The binder covered a stretch of the target where several strands lie beside a few loops, a surface that mixes aromatic and aliphatic side chains with charged ones and with exposed backbone. The target was a MaoC family dehydratase from Actinomycetota, possibly just one domain of it, and the binder was a 63-residue helical minibinder. All structures and binding effects here were computed rather than measured, so they could be mistaken.

The target sequence: MSDNNTGDNNTDTSGASHAASNGDLVRIGHGDYLYWEDLQPSTFGLGEYTFTEQEILEFAGRFDPQPFHVDPQAAEQIQFGGLIASGWHTGSVYMGLYARNFLNYTASLGSPGVENLRWLAPVRPGDVVRGTVEIVRSQPSGSNPKRGTVFFVSQLVNQDDVVVFRMEGRGMFGRRTPATN

The starting binder: GYIDFYGDPALMRQFIEERIAKSKEANAKGFTAFQHEEYIRKFEREFAERFGVDVDDLENLMY

In the starting model, the binder's first helix ran from the target's Phe80 and Pro122 to Val162 and Val163. Its second helix faced the strands and the target's Arg118 and Arg166, while its final residue, Tyr63, nestled among Phe80, Ile84 and the loop from Trp119 to Pro122. Each trial mutated the running best and was compared with it.

The first trial was Glu37Gln, in the second helix. Put simply, it was predicted to make the binder stick less tightly. Glu37 had formed salt bridges with the target's Arg118 and Arg166. Glutamine still leaned on Arg166 and hydrogen-bonded to the target's Glu168, and the binder's His36 and Arg41 found new polar partners. These apparently could not make up for losing a negative charge between two arginines, and the start remained the running best.

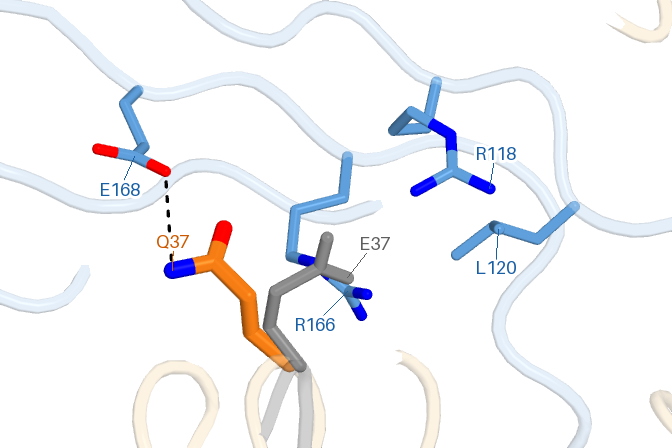
Glu37Gln, with the old side chain in gray, the new one in orange, and the target's Arg118, Leu120, Arg166 and Glu168 in blue. Only one of the repeated predictions is pictured each time, with dashes for its possible hydrogen bonds; the text goes by what most predictions agree on, which may be fewer bonds.

Next came Ser23Ala, in the first helix. With this variant, the binder was expected to bind far more loosely. Ser23 had rested against the target's Val162 and hydrogen-bonded to the backbone of Val163. Alanine lacks the hydroxyl for that bond, and no reliable complex emerged, suggesting that this small polar group helped fix the helix in place. Serine stayed.

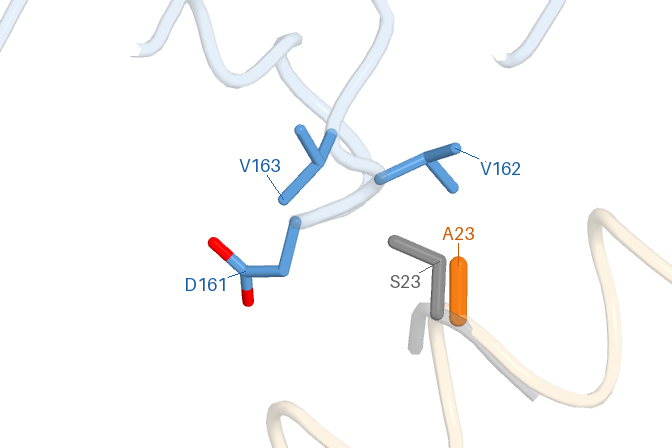
Ser23Ala beside the target's Asp161, Val162 and Val163.

Upon Ile20Trp, also in the first helix, the complex was predicted to form more readily. Isoleucine had touched the target's Ala121 and Val162. Tryptophan kept both and reached Pro122 and Asp160 too, so its broad ring probably covered this mostly nonpolar patch more fully. This variant became the running best.

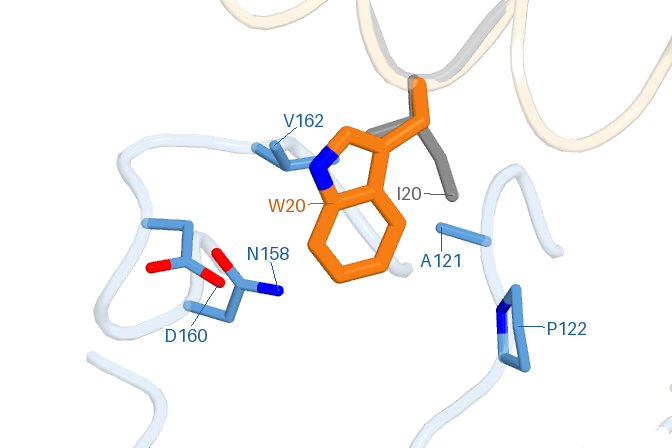
Ile20Trp among the target's Ala121, Pro122, Asn158, Asp160 and Val162.

The fourth trial combined Asn27Arg, Glu37Gln, Arg41Asp and Met62Val, which together made the modelled binder stick far less tightly. In the first helix, Arg27 traded a hydrogen bond to the backbone of the target's Asp161 for a salt bridge with that residue, but approached the like-charged Arg130. In the second, Asp41 paired with the target's Arg118, while Gln37 gave up its salt bridges. Val62, in the tail, still touched the target's Trp119. Glu37Gln had already hurt alone, though the blame here could not be divided, and the set was dropped.

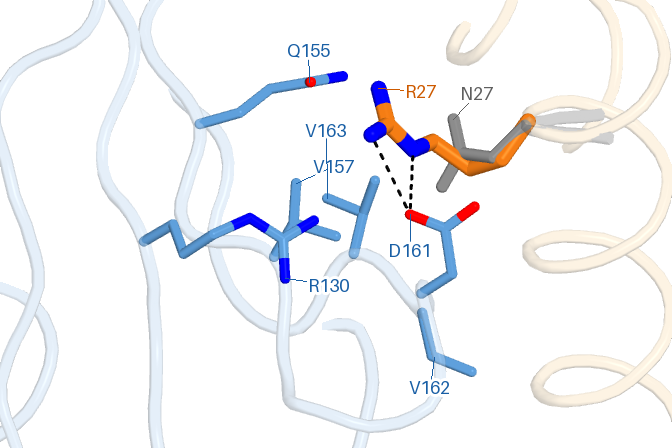
Asn27Arg near the target's Arg130, Val157, Asp161 and Val163.

Once Glu37Leu was introduced, computed binding became far looser. Leucine lay against the target's Arg166 but could form neither salt bridge, and new contacts from the binder's Met12 and Glu59 did not compensate. Unlike glutamine, leucine cannot even hydrogen-bond through its side chain, which may explain the larger loss in such charged surroundings. Glutamate was retained.

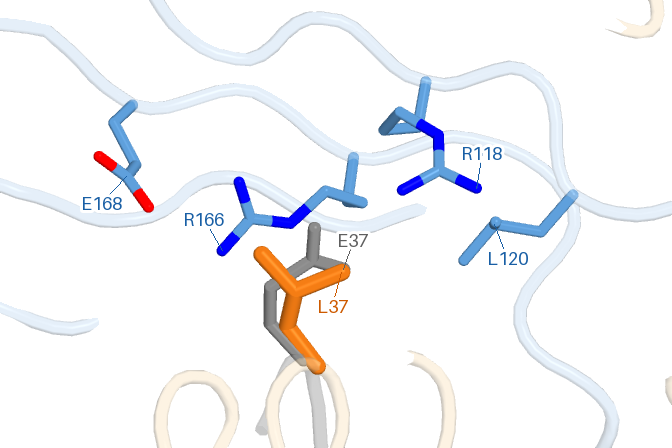
Glu37Leu facing the target's Arg118, Leu120, Arg166 and Glu168.

With Ile16Leu, in the first helix, the complex was expected to form less readily. Ile16 had fitted against the target's Phe80 and Pro122, whereas leucine made no lasting contact. The two residues are the same size but branch at different carbons, so shape seemed to matter here, and isoleucine stayed.

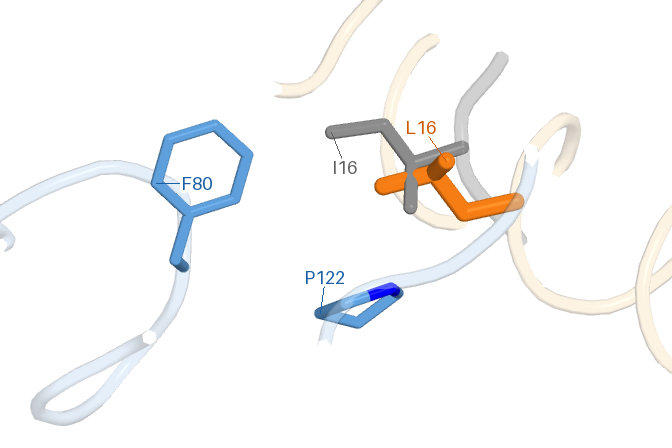
Ile16Leu next to the target's Phe80 and Pro122.

The seventh trial brought Ile16Val, Arg41Asn, Glu59Met and Met62Gln. In short, the binder was predicted to stick far less tightly. Among the original residues, Ile16 had met the target's Phe80 and Pro122, Arg41 had lain against Arg118, Glu59 in the third helix had grazed that same arginine, and Met62 had touched Trp119. The variant could not be placed with confidence and was discarded. Shortening Ile16 was a plausible cause, though not an isolated one.

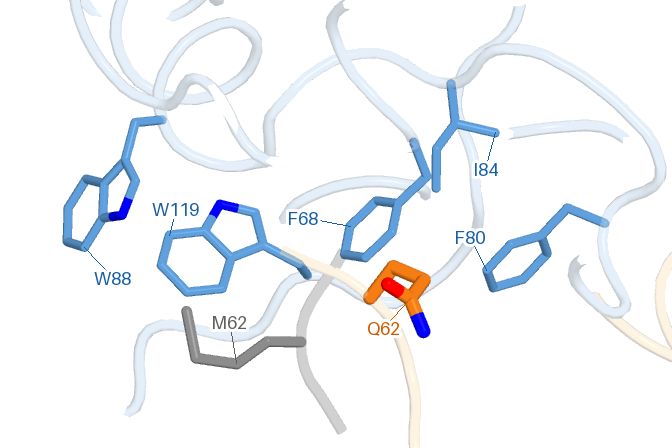
Met62Gln with the target's Phe68, Phe80, Ile84, Trp88 and Trp119.

Given Met62Gln alone, the modelled binder bound about as before. Glutamine rested on the target's Trp119 just as methionine had, suggesting that this tail position tolerated a polar side chain of similar length. That also made it an unlikely sole culprit in the previous trial. The running best did not change.

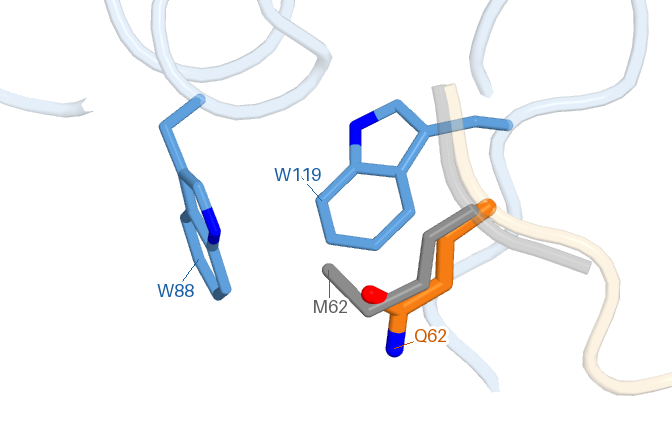
Met62Gln beside the target's Trp88 and Trp119.

Upon Arg19Trp, Asn27Phe, Arg41Glu and Tyr63Ile, the complex was computed to form far less readily. In the first helix, Arg19 had hydrogen-bonded to the backbone of the target's Trp119 and Leu120, and Asn27 to that of Asp161. Arg41 had bordered the target's Arg118, and Tyr63 had filled the hydrophobic site around Phe80 and Trp119. No trustworthy arrangement was found for the variant, so it was set aside. Replacing polar anchors and the tyrosine ring together may have removed too much support.

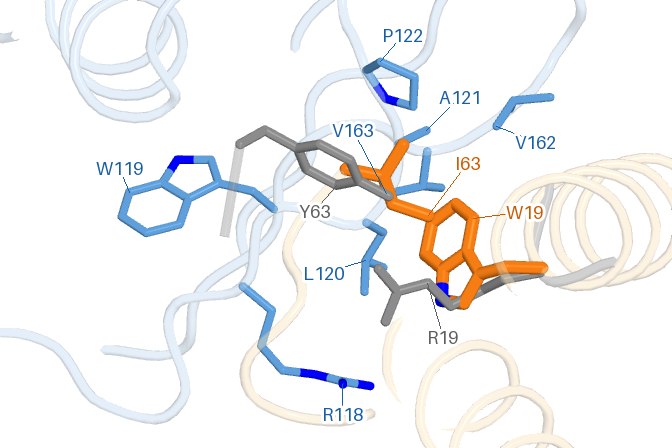
Tyr63Ile and Arg19Trp, laid onto the earlier design's pose, with the target's Arg118 to Pro122, Val162 and Val163.

The tenth trial, with Trp20Ile, Asn27Ser, Thr32Ser and Glu37Asp, made the binder stick less tightly in the prediction. Going back to isoleucine gave up the target's Pro122 and Asp160. Ser27 preserved the hydrogen bond to Asp161's backbone, and Ser32, in the loop after the first helix, only brushed the target's Glu134, as threonine had. The shorter Asp37 kept the salt bridge to Arg166, lost the one to Arg118 and sat near the like-charged Glu168. Positions 20 and 37 were both reasonable suspects, and nothing was carried forward.

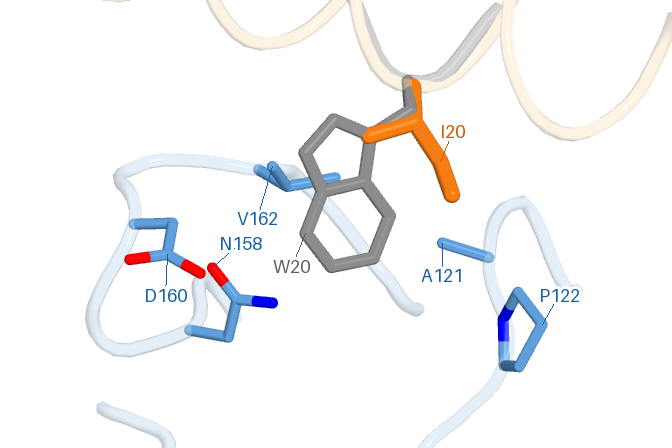
Trp20Ile among the target's Ala121, Pro122, Asn158, Asp160 and Val162.

Once Trp20Met, Phe34Asn, Asp56Lys and Met62Gln were in place, the binder was expected to bind more tightly. Met20 touched only the target's Ala121 and Val162, less than tryptophan had covered. Asn34, in the second helix, skimmed the target's Val136, Val153, Arg166 and Glu168, where phenylalanine had skimmed Glu134. Position 56, in the third helix, had no steady contact before or after, and Gln62 stayed on Trp119. The contacts did not explain the gain, and no single mutation could claim it. All four entered the new running best.

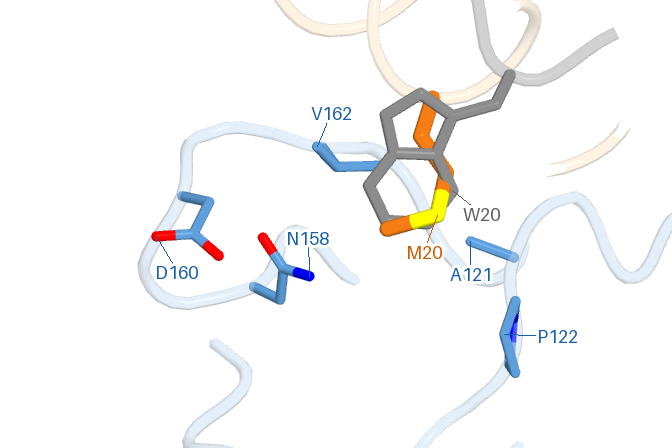
Trp20Met with the target's Ala121, Pro122, Asn158, Asp160 and Val162.

After Ser23Val, Asn27Tyr, Phe31Thr and Glu44Trp, the predicted complex formed far less readily. Ser23 and Asn27 had bonded to the backbone of the target's Val163 and Asp161, and Glu44, in the second helix, had formed a salt bridge with Arg118. Phe31, in the loop, had made no regular contact. The variant had no convincing binding position and was rejected. Losing the serine hydroxyl again fitted the Ser23Ala result, although the other mutations may have contributed.

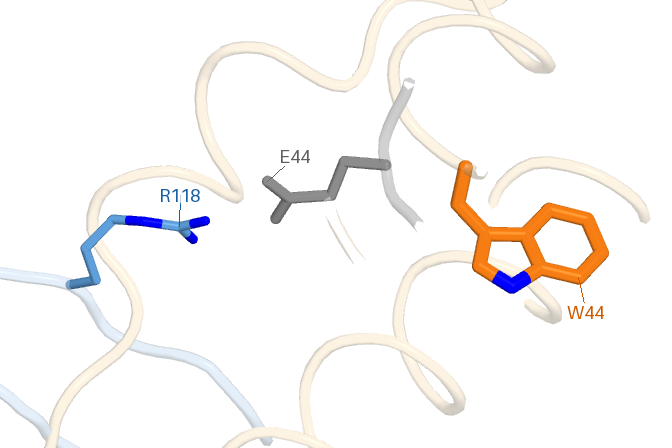
Glu44Trp, laid onto the earlier design's pose, beside the target's Arg118.

Put simply, Asn27Thr left the binder predicted to stick about as tightly as before. Threonine maintained the hydrogen bond to the backbone of the target's Asp161 and also nudged against that residue. Another small polar side chain could apparently do this job, but with no clear gain, asparagine remained.

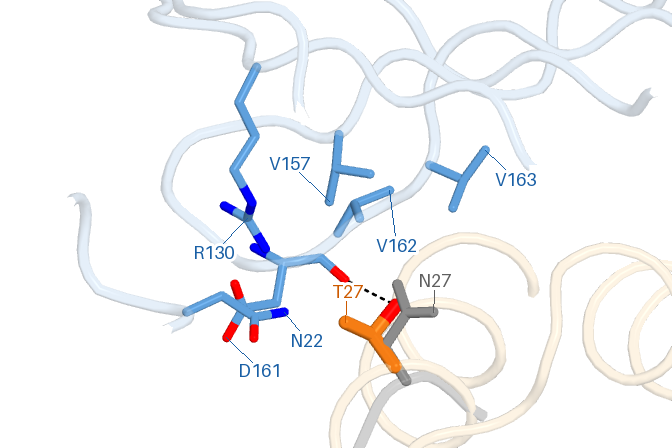
Asn27Thr near the target's Arg130, Val157, Asp161, Val162 and Val163.

With Lys29Thr, Phe31Val, Leu61Trp and Gln62Arg, the modelled binder bound more loosely. Positions 29 and 31, at the end of the first helix and just beyond, held no steady contact in either version. In the tail, Trp61 settled against the target's Phe80, where leucine had only grazed Trp119, and Arg62 kept the Trp119 contact. The binder's Arg13 and Asn34 even gained hydrogen bonds, so the contacts left the loss unexplained. The running best stood.

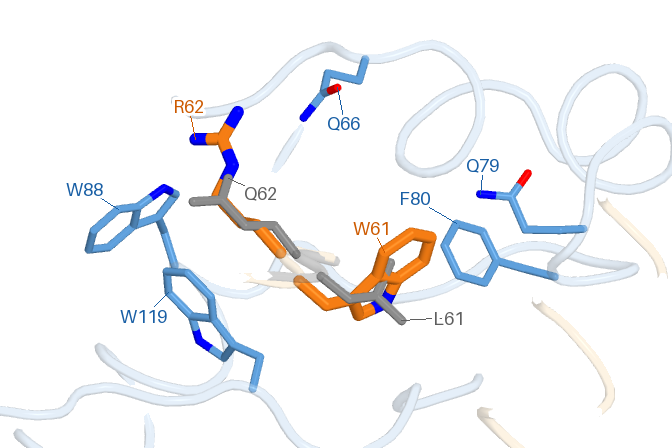
Gln62Arg and Leu61Trp with the target's Gln66, Gln79, Phe80, Trp88 and Trp119.

Upon Met12Leu, Arg13Ile, Lys29Glu and Gly30Pro, the complex was expected to form far less readily. In the first helix, Met12 had leaned on the target's Gln79 and Arg13 had lightly touched it, while Lys29 and Gly30 had no persistent contacts. The variant yielded no dependable model of the complex and was not kept. Proline may have distorted the turn between the helices, where glycine allows unusual backbone angles, but it was not tested alone.

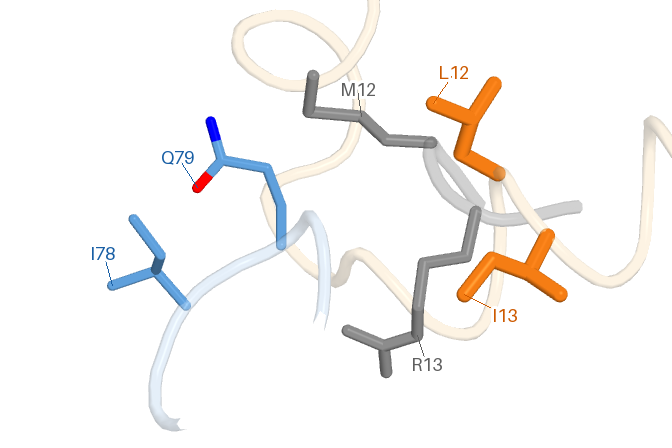
Met12Leu and Arg13Ile, laid onto the earlier design's pose, near the target's Ile78 and Gln79.

The best design overall was the one from the eleventh trial, differing from the start by Ile20Met, Phe34Asn, Asp56Lys and Met62Gln. It was predicted to bind far better than the start, with a confidently modelled interface.

The final binder: GYIDFYGDPALMRQFIEERMAKSKEANAKGFTANQHEEYIRKFEREFAERFGVDVKDLENLQY

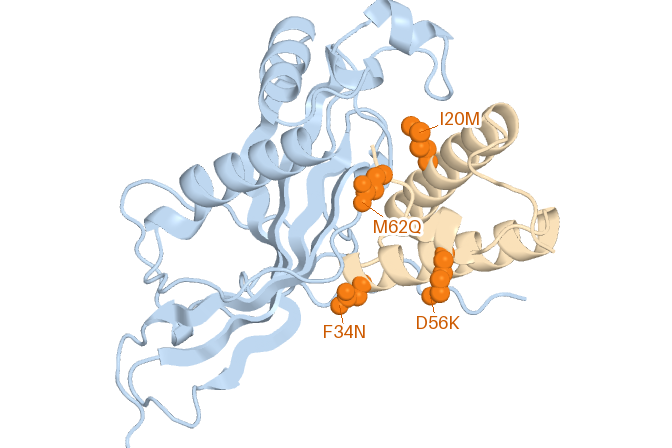
The whole final complex, with the target in pale blue, the binder in pale orange and the side chains that differ from the start as orange spheres.

For this target, the predictions favored a first helix with isoleucine at 16 against the target's Phe80 and Pro122, and a sizeable hydrophobic residue at 20 over Ala121 and Val162. Tryptophan beat isoleucine there, and methionine served in the best design. Along the target's exposed backbone, they favored serine at 23 and a small polar residue, asparagine or threonine, at 27. In the second helix they favored glutamate at 37, with the charge and length to reach both Arg118 and Arg166.

The binder's Arg19, Glu44 and Tyr63 also carried the modelled interface, through backbone-directed hydrogen bonds, a salt bridge and aromatic packing respectively, though none was tested alone. Position 62 accepted methionine or glutamine against the target's Trp119. The predictions argued against removing the hydroxyl at 23, neutralizing 37 or putting leucine at 16, and against assuming that extra contacts would mean tighter binding.